Engineer: The target is a YopX protein domain-containing protein from Brumimicrobium: MILTIFILSRISLIMNRKYTGKYHDVDQNDIPFSVQFSMNVVFDSKMIFKGKVWEEVFSKKTDKFLSVKGFIDEDHISFIKQYPCFFSSDINGELIIDCSKPGHEVIYDGYWNEEKGIWEGEWEVEGETNLLGTDDVISDIYTGDFEMKMD

The starting minibinder is: MAYYYRRGSSDYRRYLRFRTRDGEIYSFRPDEDPEDLLRFLREIVRSLRRRSRREAIRYLDRLERKAERFIRDDPEKLREVRRFFREVRREL

Structure prediction before any mutation:
């Protein structure tokens, strides 16, 4: 009994969690689409996490995981998702992938929805960037929605 | 994510961010009022006034093109932006 409680107490210091969800975006013609993903992460005692993401489109095409790091604070989740390769679309909408170039970082912020039992929120990524002089920068910022739940 | 070649979106899925050399950040979303767009542009122009007239005009040309591409589906905003840039050039 005491040893079992001690072992369970030690296990609670490191938590593995799996999330499944979708992110939502629009294509170049403003037609909506969604991508399914699974996220496997390990939490520390401060609710900071690191892990991997498998996306139905990018990961199936490349056989590569994305990396993720972030945190949960009460009902707020925040994380950065890093693609291992650069990718874009050609004029026909086909993915062009270049693993010799750094991939994009996508910032996720979400909140716990008690009624639905899911995390939901928004993602954001920096697109076209233009310099005005030496140091002033104007950037296009793209956003979309996401939801996910723990398995 | 499919941000790589997006155009024509007029909704909340895209916005502009301006970062100064001093680290100040201003944002403009396309669904905001024209007065908010003009306020955003005034902050950028204030940053340009520290440059020579020739450099400022070159950067105003780039800025106007970017602003017009962002709002080209809104004729009222486009007219106001063009008036703004005309007035700014006159003051340089």

Analyst: Every structure and change in binding here is a computed prediction, not an observation.

Engineer: What does Y15L/S47R/K66Q do to the binder?

Analyst: It is strongly favored by the calculation and becomes the working design. Leu15, in the binder's strand, keeps the backbone pairing with target Ile141 but gives up tyrosine's contacts with Glu124 and Thr143. In the first helix, Arg47 turns a hydrogen bond to target Asp136 into a salt bridge. In the second, Gln66 trades a salt bridge to target Asp140 for hydrogen bonds to Asp140, Asn130 and the Glu128 backbone, while resting against Ile138. Those helix contacts may explain the gain, though no edit is isolated.

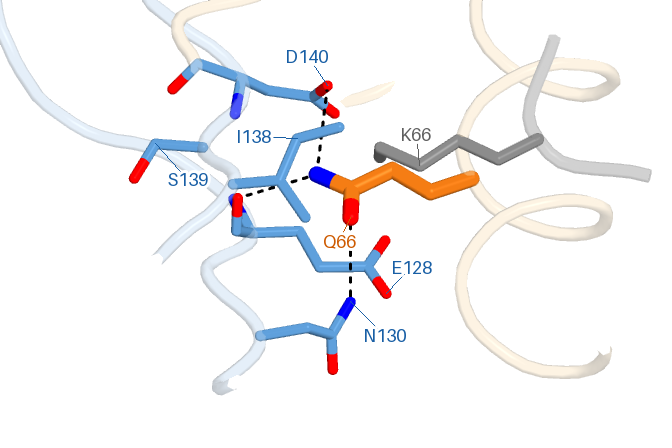
K66Q near target Glu128, Asn130 and Asp140, with the old side chain gray, the new orange and target residues blue. Throughout, dashed lines are the polar contacts of just the one model drawn; the text follows the consensus of the predictions, so the two can differ.

Engineer: And L16V/R17H/F18V?

Analyst: It is a far poorer predicted binder, with no reliable placement. The original strand residues touch target Leu132, Asp136, Asp140 and Ile141, and Arg17 forms a salt bridge with Glu124. Shorter side chains probably cannot cover that surface.

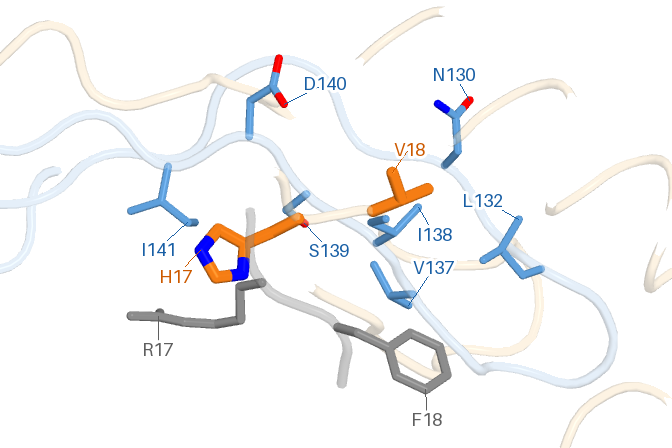
R17H and F18V laid onto the working design's pose, near target Leu132, Ile138 and Ile141.

Engineer: What about Y5N/R13N?

Analyst: The predicted effect is positive, so both edits join the working design. Binder loop position 5 only grazes the target either way. Asn13 retains the backbone hydrogen bonds to target Thr143 but loses arginine's contact with Val26 and salt bridge to Asp145. The contacts don't explain the gain.

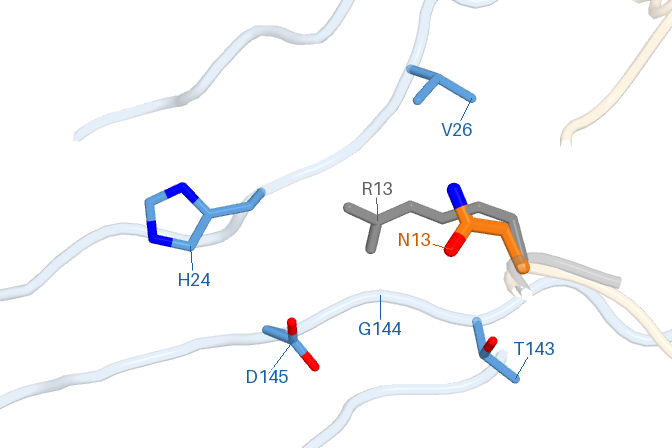
R13N beside target Val26, Thr143 and Asp145.

Engineer: How does M1P/Y4I/R51G fare?

Analyst: It is disfavored by the calculation. Pro1 trades a backbone hydrogen bond to target Tyr23 for nonpolar contacts around Trp123, and Ile4 reaches target Val125 and Tyr142. However, Gly51 loses touch with target Gly133, and the binder's Arg47 salt bridge disappears, which may outweigh the added packing.

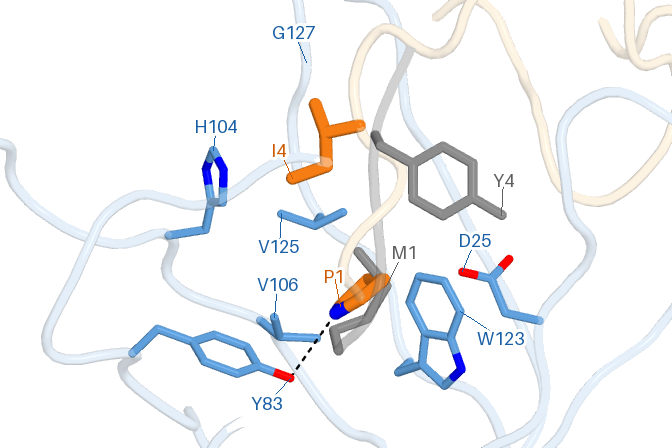
M1P and Y4I near target His104, Trp123 and Val125.

Engineer: Suppose we take R6Q/N13L/R19Q?

Analyst: That is predicted to weaken binding greatly, leaving the pose uncertain. Gln6 cannot keep the salt bridge to target Asp25. Binder positions 13 and 19 bond through their backbones to target Thr143 and Val137, so the cost of changing their side chains is unclear.

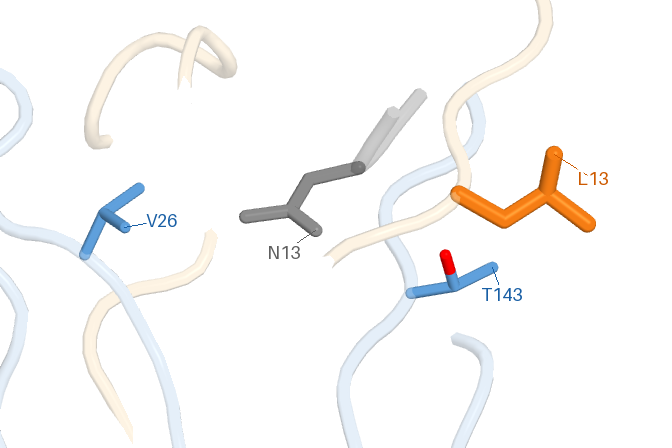
N13L beside target Val26 and Thr143.

Engineer: What happens with Y4M/F40W/R62M?

Analyst: The predicted effect is strongly negative. Met4 finds target His104 and Val125, but Trp40 hardly reaches target Ile138, which phenylalanine rests against. Met62 stays on target Asn130 and Leu132 without arginine's hydrogen bond to the Leu131 backbone. The bulkier ring at 40 may fit poorly.

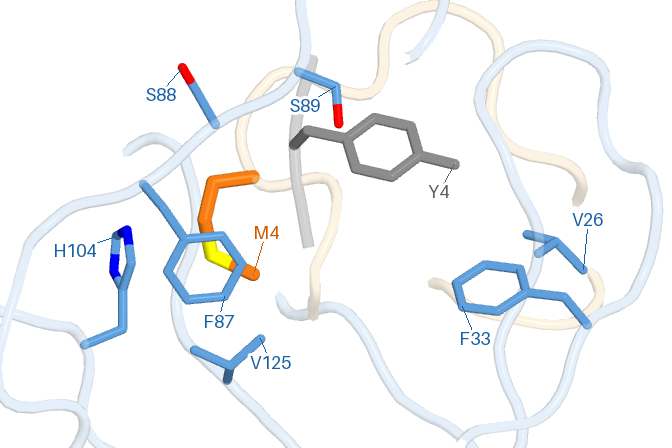
Y4M near target Phe87, His104 and Val125.

Engineer: And A2P/Y4F?

Analyst: Predicted binding is essentially unchanged, so the working design stays. Pro2 leaves target Phe33 for Tyr83, Phe87, Trp123 and Val125. Phe4 adds contacts with target His104, Val125 and Tyr142, while binder Ser10 loses its backbone hydrogen bond to target Asp30. Extra packing here brings no net benefit.

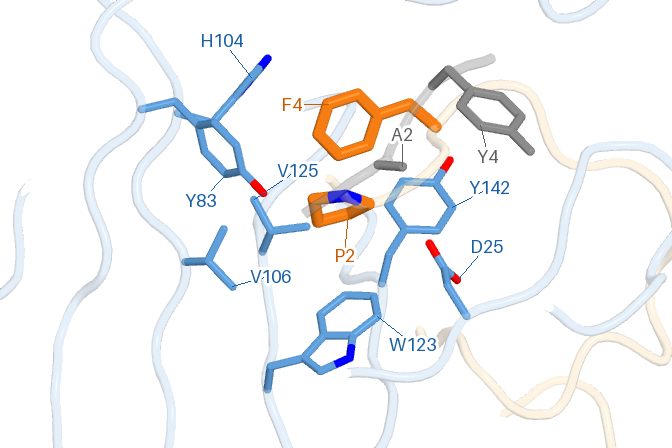
A2P and Y4F near target Tyr83, Trp123, Val125 and Tyr142.

Engineer: What does L15P/F18Y/R21S give?

Analyst: A much poorer predicted binder, without a dependable pose. Proline lacks the amide hydrogen used in strand pairing, so it plausibly disrupts the link to target Ile141. Ser21 removes the salt bridge to target Asp135, and Tyr18 adds a hydroxyl to the ring beside target Leu132 and Asp136.

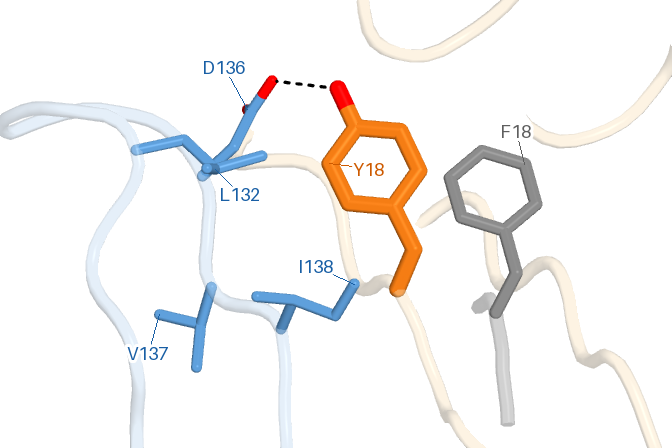
F18Y beside target Leu132 and Asp136.

Engineer: How about R6D/F18Y/R51L?

Analyst: The predicted effect is about neutral, and nothing is carried forward. Tyr18 keeps its packing and hydrogen bonds to target Asp136, suggesting it was not the previous variant's main problem. Leu51 merely brushes target Gly133. The binder's salt bridges from positions 6 and 47 both vanish, so neither appears indispensable.

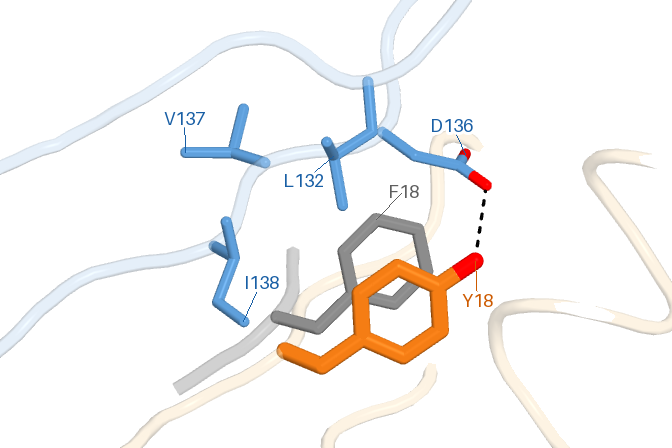
F18Y among target Leu132, Asp136 and Ile138.

Engineer: What about A2P/D73R?

Analyst: It is predicted to weaken binding. Pro2 again moves from target Phe33 to the patch around Trp123, and binder position 73 makes no lasting contact with either side chain. The contacts leave the decline unexplained.

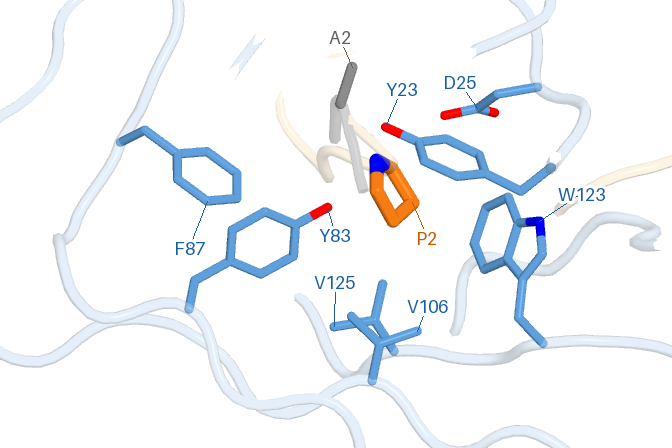
A2P near target Tyr23, Tyr83 and Trp123.

Engineer: And F40R/F70Y?

Analyst: The calculation strongly disfavors it and finds no trustworthy pose. Arg40 puts a charge where phenylalanine meets the nonpolar target Ile138. Together with the tryptophan variant, this hints at a snug hydrophobic site, although the hydroxyl added at binder position 70, near target Asp140, could contribute.

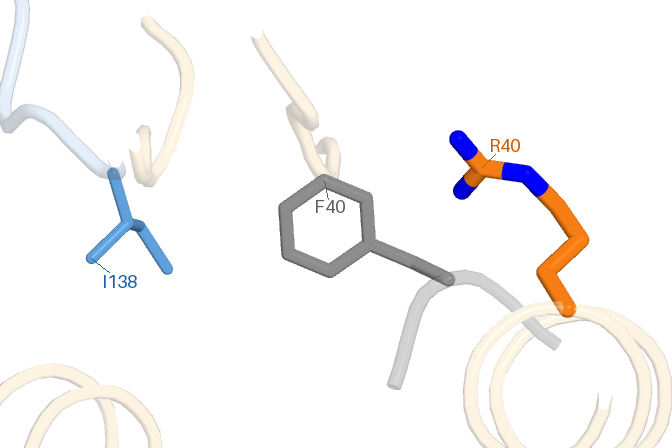
F40R laid onto the working design's pose, beside target Ile138.

Engineer: What comes of M1W/R51V/Y59L?

Analyst: The predicted effect is large and negative. Trp1 gains contacts with target Tyr83, Phe87 and Val125. But Val51 and Leu59 both lose target Gly133, though Leu59 still touches Leu132, and the binder's Arg47 salt bridge goes. A looser hold on that target loop may be responsible.

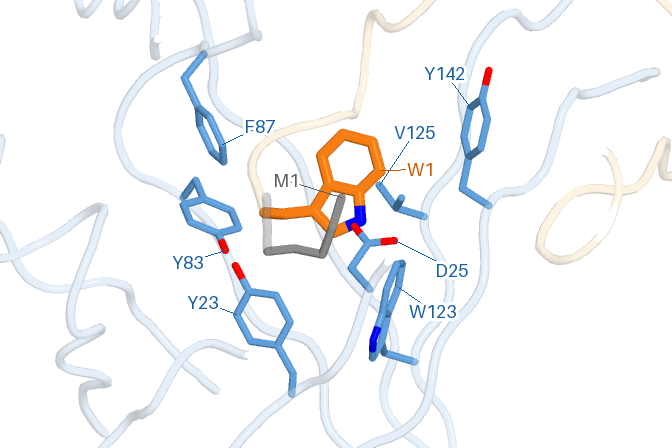
M1W near target Tyr83, Phe87 and Val125.

Engineer: How does A2I/Y4E/R47Y do?

Analyst: It is a far poorer predicted binder, with an unresolved placement. Tyr47 cannot form the salt bridge to target Asp136, Ile2 enlarges the residue touching target Phe33, and Glu4 brings negative charge toward an acidic target. Any of these could matter.

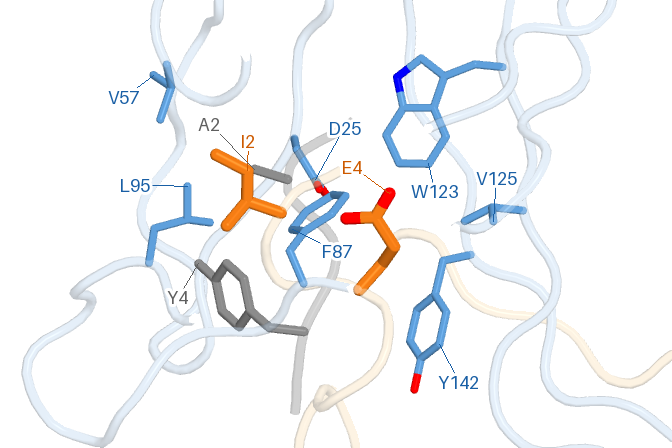
A2I and Y4E near target Asp25, Phe87 and Val125.

Engineer: And A2G/L16I/Y59V?

Analyst: That is predicted to weaken binding sharply, and no convincing pose emerges. Gly2 removes the methyl beside target Phe33, Ile16 reshapes the contact with target Ile138 and Asp140, and Val59 removes the ring covering target Leu132 and Gly133. Poorer packing is a plausible cause.

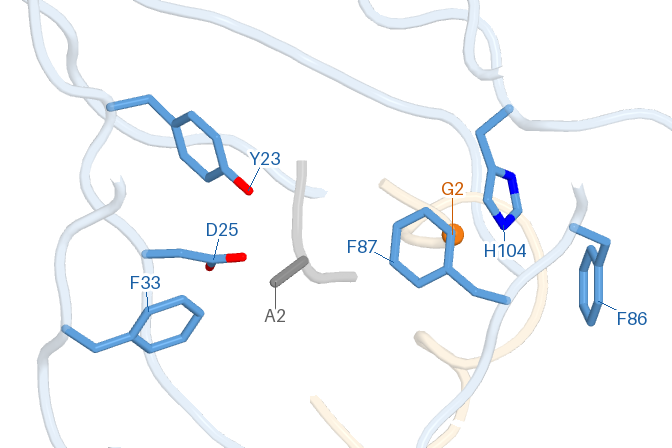
A2G laid onto the working design's pose, near target Tyr23 and Phe33.

Engineer: What about R51H/Y59K/L63Q?

Analyst: It is heavily disfavored by the calculation, with no settled pose. His51 shortens the side chain reaching target Gly133, while Lys59 and Gln63 put polar groups where tyrosine and leucine shelter target Leu132. That leucine probably prefers nonpolar neighbors.

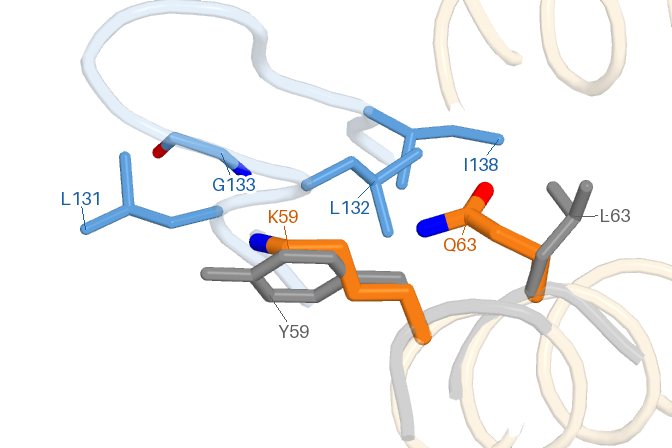
Y59K and L63Q laid onto the working design's pose, near target Leu132 and Gly133.

Engineer: What does M1G/R62I change?

Analyst: Predicted binding stays about level, and the working design stands. Gly1 loses the hydrogen bond to target Tyr23. Ile62 preserves contact with target Asn130 and Leu132 but drops the bond to Leu131. Both hydrogen bonds seem dispensable.

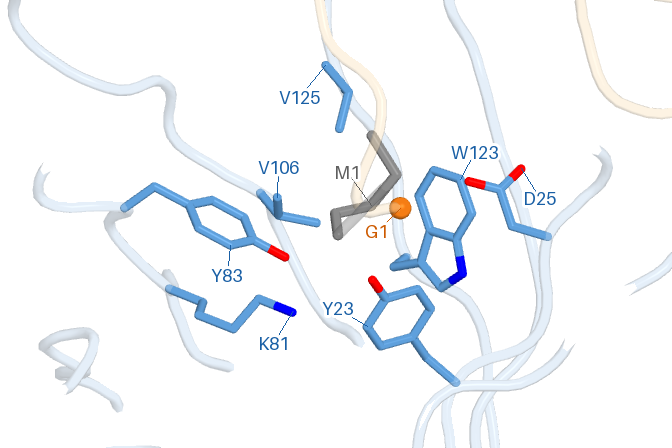
M1G near target Tyr23, Tyr83 and Trp123.

Engineer: And R6L/R21E/L63I?

Analyst: The predicted effect is negative. Leu6 loses target Asp25 and Tyr142, while Ile63 keeps target Leu132 and adds Ile138. Glu21 replaces the salt bridge to target Asp135 with a like charge. Since R6D was tolerated in another variant, that repulsion is the likelier cause.

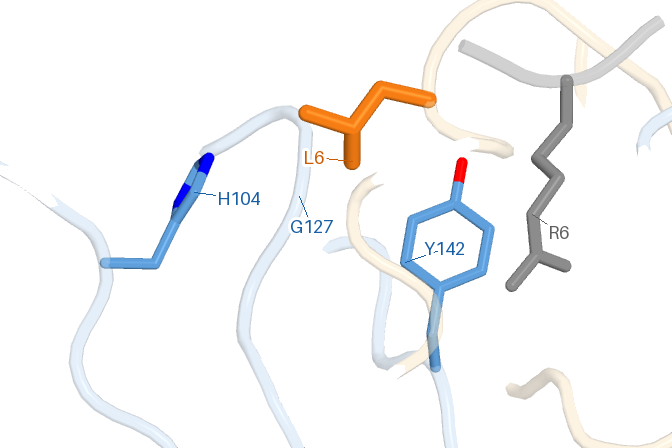
R6L near target His104 and Tyr142, with the old binder laid onto the new pose.

Engineer: How does Y4L/R14H/R47W fare?

Analyst: It is a much poorer predicted binder, and the pose shifts. Leu4 makes no stable contact. His14 keeps target Tyr142 and hydrogen bonds to Asp140, but Trp47 only skims target Asp136, losing the salt bridge. An aromatic ring may suit that acidic site poorly.

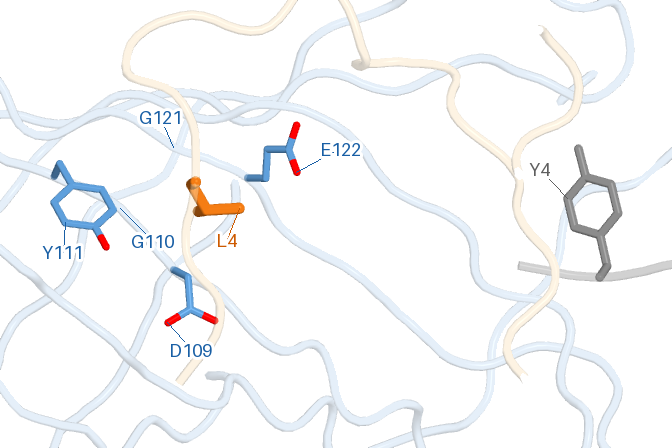
Y4L near target Asp109, Tyr111 and Glu122, with the old binder laid onto the new pose.

Engineer: Which design is best overall?

Analyst: The working design, carrying Y5N/R13N/Y15L/S47R/K66Q, is a far better predicted binder than the start, with a confidently modelled interface: MAYYNRRGSSDYNRLLRFRTRDGEIYSFRPDEDPEDLLRFLREIVRRLRRRSRREAIRYLDRLERQAERFIRDDPEKLREVRRFFREVRREL

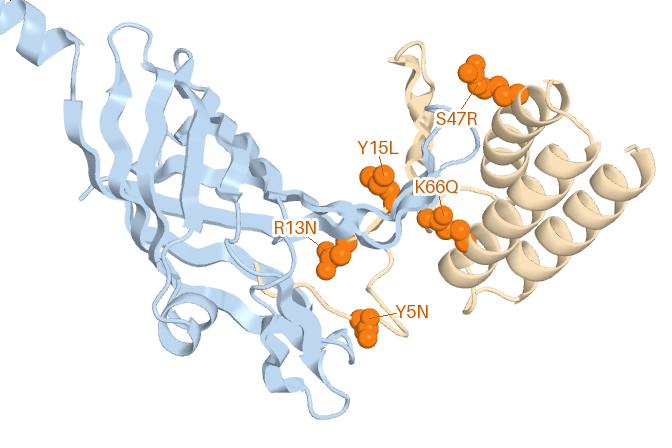
The final complex, target pale blue and binder pale orange, with side chains that differ from the start as orange spheres.

Engineer: What does this target want from a binder?

Analyst: The predictions favor backbone pairing from binder positions 13, 15, 17 and 19 to target Thr143, Ile141, Ser139 and Val137. Around it they favor fitted hydrophobic side chains: Leu16 and Phe40 on target Ile138, and Phe18, Leu48, Tyr59 and Leu63 on target Leu132, with tyrosine also tolerated at 18. Binder Arg17, Arg21 and Arg47 complement target Glu124, Asp135 and Asp136, while Gln66 supplies hydrogen bonds around target Asn130 and Asp140.

Because edits come in groups, individual preferences remain inferences. The predictions argue against proline in the paired strand, small or polar replacements around target Leu132 and Ile138, negative charge at binder position 21, and aromatics at 47. No variant that adds packing at the binder's N-terminus gains in predicted binding.